Side-chain swaps in a minibinder against ferredoxin-2

The target was ferredoxin-2 from Synechococcus sp.

Target sequence: ATYQVEVIYQGQSQTFTADSDQSVLDSAQAAGVDLPASCLTGVCTTCAARILSGEVDQPDAMGVGPEPAKQGYTLLCVAYPRSDLKIETHKEDELYALQFGQPG

Starting minibinder sequence: SREERRRYLEEFKEDMYEMMQRKIERMRREAREGRGLSPEEVERRVESMFREFRKFVEQAERYLQ

The predicted pose of the binder on its target:
Amino acid sequence: ATYQVEVIYQGQSQTFTADSDQSVLDSAQAAGVDLPASCLTGVCTTCAARILSGEVDQPDAMGVGPEPAKQGYTLLCVAYPRSDLKIETHKEDELYALQFGQPG
Amino acid sequence: SREERRRYLEEFKEDMYEMMQRKIERMRREAREGRGLSPEEVERRVESMFREFRKFVEQAERYLQ
Repeated sequence: ATYQVEVIYQGQSQTFTADSDQSVLDSAQAAGVDLPASCLTGVCTTCAARILSGEVDQPDAMGVGPEPAKQGYTLLCVAYPRSDLKIETHKEDELYALQFGQPG
Repeated sequence: SREERRRYLEEFKEDMYEMMQRKIERMRREAREGRGLSPEEVERRVESMFREFRKFVEQAERYLQ
């Protein structure tokens, strides 16, 4: 299946299509939408984002604990779309703070 | 408490390492079966995973400070 994805950062949005068998990050790159990325394996949180609407499947999202995942936190490099998506990007610092507290 | 958050980080690391091992086993199995990445690409990806794990832990520890 193919879905529409809207990514939002600092009040600006971009849209692209994403196949359900490709990660959101891979689909963004194919469409020329520049999003934060590093390891591409689910270990790092560089690609962290928060889903505002829609659903993803991310069984390999190792850097996101169960409670932040319930709040929509997602690692785009290993997130596979299961619906149309609206996503806020660049959430790495928020995710660390939510999981481990504020930097000292 | 800071002690509770540190214990949570240690459990997070253990769970994360376990997930890494399962993904590594899956990637290696798929490569042997002629699917996905080549064996050489799998091993490069494995090296990257452990490098990123160390970085994740270092960053998470800054948030505990």

All structures and binding effects described here were computed, and none were measured.

The first variant carried M19Q in the binder's first helix, where Met19 lay against the target's Met62. Predicted binding was about the same, and the starting sequence remained the working design. Gln19 also reached Met62, which suggested that an unbranched polar side chain of similar length could stand in for methionine.

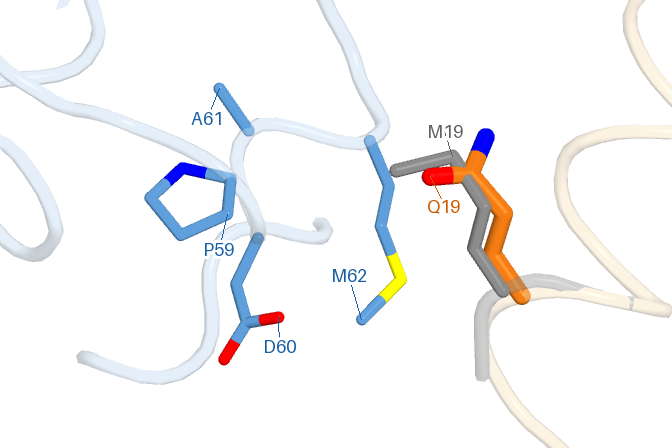
M19Q beside target Pro59, Asp60, Ala61 and Met62, with the old side chain in gray, the new one in orange and the target's residues in blue. Only one of the repeated predictions is pictured each time, with dashes for its possible hydrogen bonds; the text follows the consensus of the predictions, so the two can differ.

The next variant combined M19Q with L9F and Q59I. The binder's Leu9 had touched target Phe100, and Gln59, in the second helix, had touched target Tyr96. The calculation showed no real preference, and the swaps were not kept. All three new residues retained the old partners, so more hydrophobic bulk beside those two target rings apparently added little in this combination.

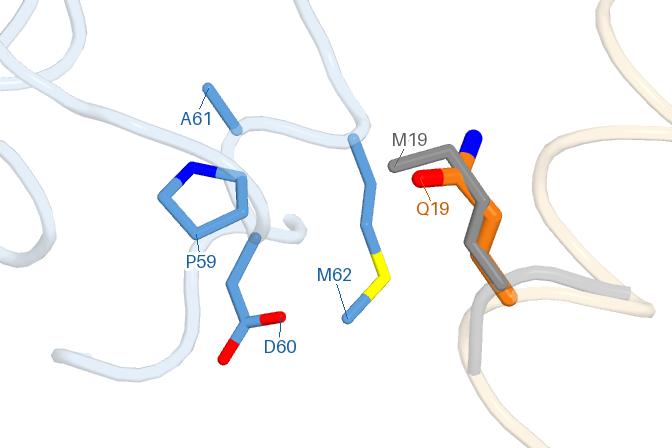
The M19Q swap of this variant, with target residues Pro59 through Met62.

Y8V shortened the binder's Tyr8, which had rested on target Phe100. The variant came out level in the prediction and was set aside. Val8 no longer reached Phe100 and only grazed target Gln99. Elsewhere, binder Gln59 gained a hydrogen bond to target Tyr96, while binder Lys23 lost one to the backbone of target Thr41. The ring may have been dispensable because several other binder residues also covered Phe100.

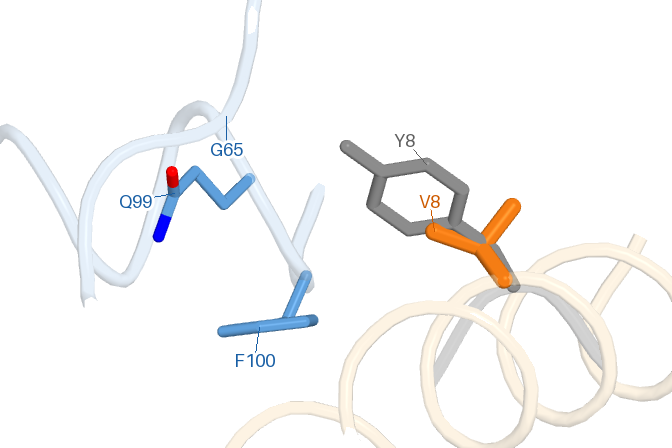
Y8V with target Gly65, Gln99 and Phe100.

E52H replaced a glutamate in the second helix that had lain against target Cys39, Val43 and Cys44. Predicted binding was slightly stronger, and this became the working design. His52 stayed against both cysteines and formed a hydrogen bond to target Ser38. The new bond may have helped, as may the removal of a negative charge from a place where the target loop could partly shield it from water.

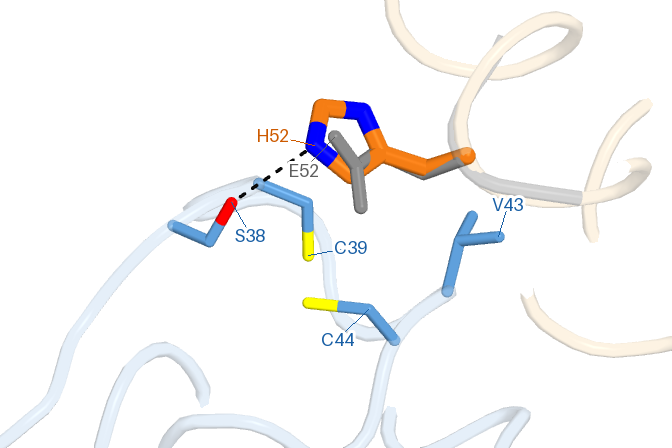
E52H with target Ser38, Cys39, Val43 and Cys44.

L9I, R26Y, F53M and A60L were then made together. In the binder, Leu9 and Ala60 had touched target Phe100, Arg26 had formed a salt bridge with target Asp60, and Phe53 had only brushed target Val43. The combination was predicted to destabilize the complex and was dropped. Ile9 and Leu60 still met Phe100 and Met53 settled against Val43, but Tyr26 found no steady partner, and binder Phe12, Met19 and Met20 each lost a contact. The missing salt bridge was a plausible cause, as was crowding by the larger Leu60, though neither was tested alone.

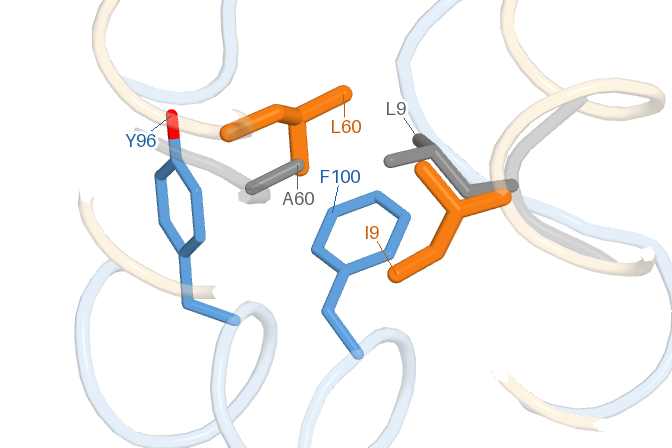
A60L and L9I with target Tyr96 and Phe100.

Another variant brought together R29K, R45K and Q59I. The binder's Arg29 had made no lasting contact with the target, whereas Arg45 had touched target Thr41 and Gln59 target Tyr96. This was a better predicted binder, and all three swaps joined His52 in the working design. Lys45 and Ile59 kept the same partners and Lys29 still had none, so the contacts did not explain the gain. Isoleucine might suit a tyrosine ring better than glutamine does, but Q59I had also been part of an earlier neutral combination.

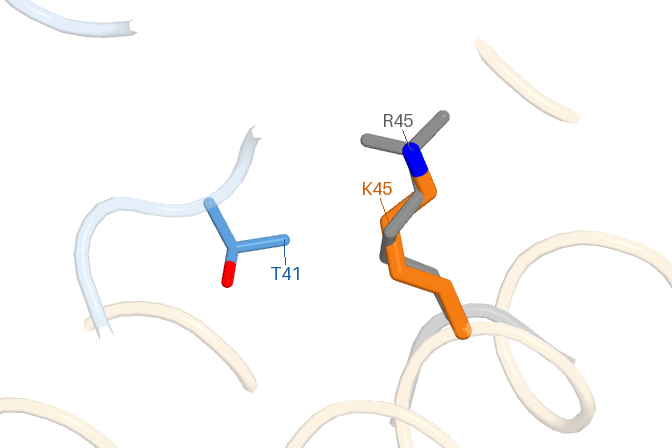
R45K beside target Thr41.

M19N, K23T and I59W followed. Binder Met19 had lain against target Asp60 and Met62, Lys23 had touched target Thr41 and Met62 while forming a salt bridge with Asp60, and Ile59 had rested on target Tyr96. The variant came out far behind in the prediction and was discarded. The binder could not be placed on the target with confidence, so no new contacts could be read. Shortening two residues at the Asp60 loop and removing a positive charge may have undone an anchor, or the tryptophan may have been too large for its site.

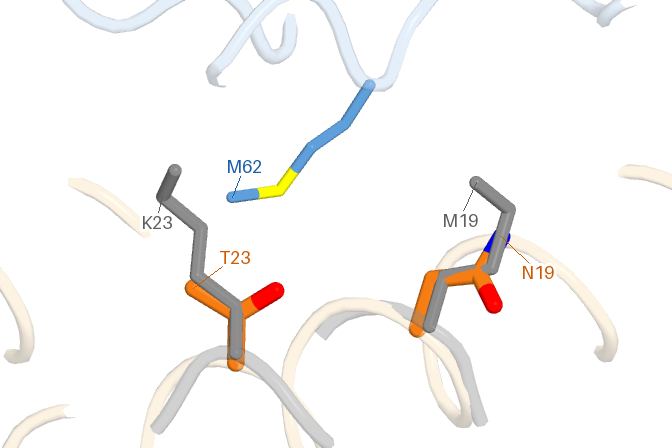
K23T and M19N near target Met62, with the old binder laid onto the new pose.

M16H changed a first-helix methionine that had touched target Val43 and Met62. Predicted binding was essentially unchanged, and the working design kept Met16. His16 held both contacts and added a hydrogen bond to the backbone of Val43. Burying a polar group costs it some bonds to water, which may have offset the value of the new bond.

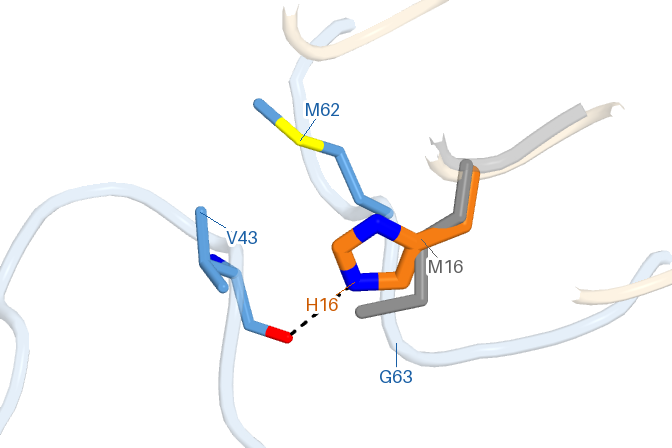
M16H with target Val43, Met62 and Gly63.

The same position was changed again in a variant with M16E, K45H and L64M. Besides the contacts of binder Met16 with target Val43 and Met62, Lys45 had rested on target Thr41, and Leu64 had scarcely reached target Phe100. The calculation strongly disfavored this set, and it was not kept. Glu16 touched Met62 but lost Val43, His45 nearly let go of Thr41, and binder His52 lost target Cys44, although Met64 now met Phe100. The hold on the target loop from Thr41 to Cys44 had thus loosened in several places. A carboxylate between two hydrophobic side chains was a likely liability, but its effect was not isolated.

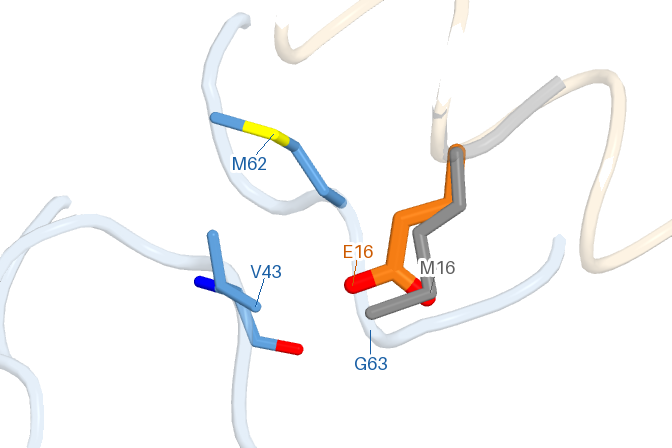
M16E with target Val43, Met62 and Gly63.

M19I put a branched side chain where the binder's methionine had touched target Asp60 and Met62. Predicted binding was weaker, so Met19 stayed. Ile19 reached only Met62, and binder Lys23 lost its own contact with that residue. Since glutamine had been tolerated here, shape probably mattered more than hydrophobicity: isoleucine is shorter and branches close to the backbone, where it could disturb a neighbor one helical turn away.

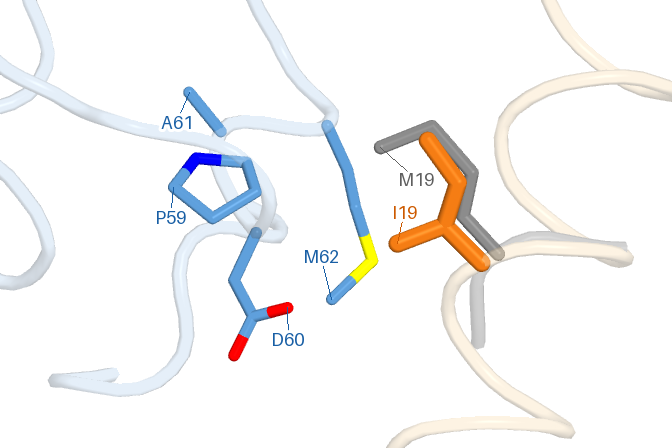
M19I with target Pro59, Asp60, Ala61 and Met62.

The next set, all in the first helix, was L9F, E14R, M16H and R28E. Binder Leu9 had touched target Phe100 and Met16 target Val43 and Met62, while Glu14 and Arg28 had no regular partner on the target. The set was predicted to stabilize the complex and was carried forward whole. Phe9 lay against Phe100, His16 kept both contacts and again bonded to the Val43 backbone, and binder His52 added packing against target Ser38. Arg14 and Glu28 stayed out of steady contact. M16H had been neutral alone and L9F had appeared in a neutral combination, so the gain may have come from small effects adding up, possibly including the rearranged surface charges.

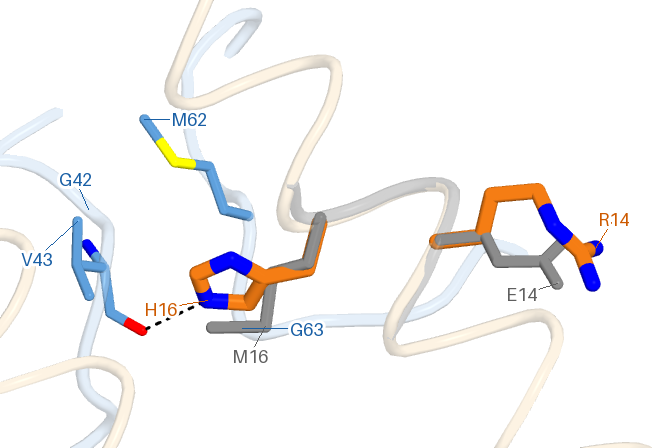
M16H and E14R with target Gly42, Val43, Met62 and Gly63.

On this new working design, M19R replaced the methionine that still touched target Asp60 and Met62. The variant was neither favored nor disfavored by the calculation, and it was not adopted. Arg19 kept the Met62 contact and formed hydrogen bonds to the backbone of target Pro59 and Ala61. Its long, unbranched stem probably did the work of methionine, while the new bonds may only have repaid the cost of fixing a flexible, charged tip in place.

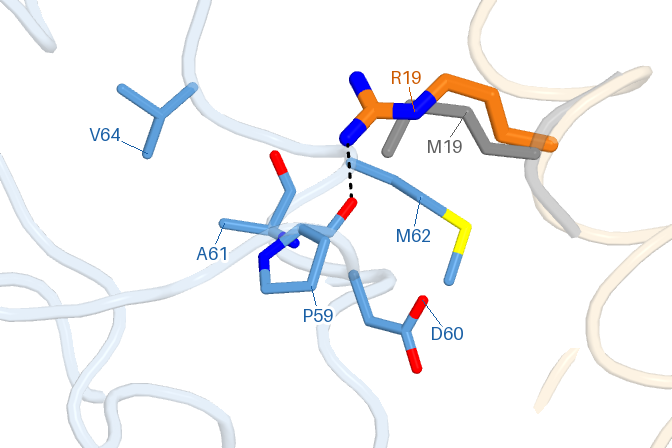
M19R with target Pro59, Asp60, Ala61, Met62 and Val64.

M19R was also tried with R7A and V42A, which trimmed two binder residues that had no consistent contact with the target. Predicted binding again hardly moved, and the working design stood. Arg19 made the same backbone bonds, and neither alanine engaged the target. This suggested that the side chains of Arg7 and Val42 contributed little to the modelled interface.

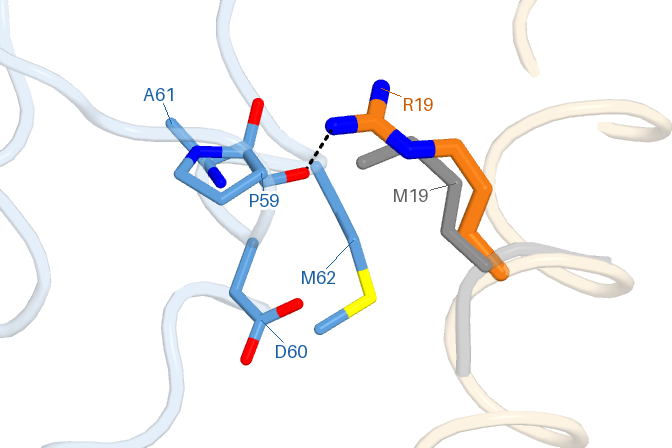
The M19R swap of this variant, with target residues Pro59 through Met62.

E28R restored the binder's original arginine in place of a glutamate that had no steady target partner. The two versions came out about even in the prediction, and Glu28 was retained. Arg28 made no lasting contact either, so the charge at this position was unlikely to have driven the gain from the earlier set containing R28E.

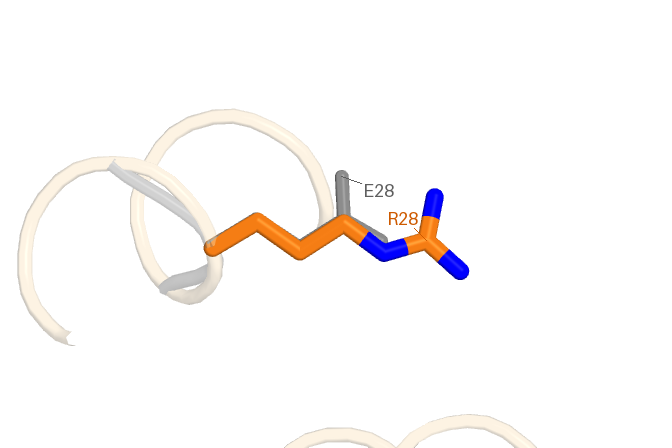
E28R, with no target residue near enough to be drawn.

The best design overall was therefore the working design carrying L9F, E14R, M16H, R28E, R29K, R45K, E52H and Q59I. It was a far better predicted binder than the starting design, although confidence in its modelled interface was only moderate.

Final sequence: SREERRRYFEEFKRDHYEMMQRKIERMEKEAREGRGLSPEEVERKVESMFRHFRKFVEIAERYLQ

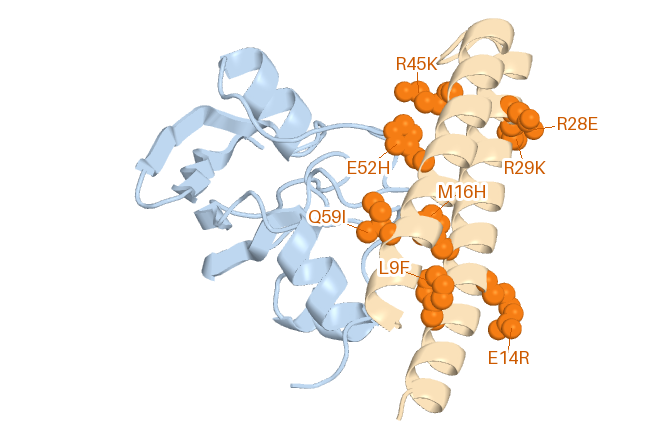
The whole final complex, with the target in pale blue, the binder in pale orange and the side chains that differ from the start as orange spheres.

The predictions favored a binder that covered three parts of this target. Around target Tyr96 and Phe100, the best design placed aromatic and hydrophobic side chains: Phe9, Phe12, Phe56, Ile59, Ala60 and Tyr63. Of these, Phe12, Phe56 and Tyr63 were never swapped, so their importance was inferred only from their broad contacts. The binder's Tyr8 could be shortened without a predicted penalty.

Along the target loop from Ser38 to Cys44, the calculation slightly preferred histidine to glutamate at binder position 52, the only gain traced to a single swap. It accepted methionine or histidine at position 16, between target Val43 and Met62, with binder Met20, Lys45 and Met49 also lining the loop. At target Asp60 and Met62, it favored a long side chain without an early branch at binder position 19, where methionine, glutamine and arginine all served. The best design also kept the positive Lys23 and Arg26 paired with Asp60.

The clearest thing to avoid in the predictions was isoleucine at binder position 19. Glutamate at 16, histidine at 45, asparagine at 19, loss of either salt bridge to target Asp60, tryptophan at 59 and leucine at 60 all appeared in disfavored combinations, though none was tested alone. Extra hydrogen bonds to the target's backbone did not by themselves strengthen predicted binding.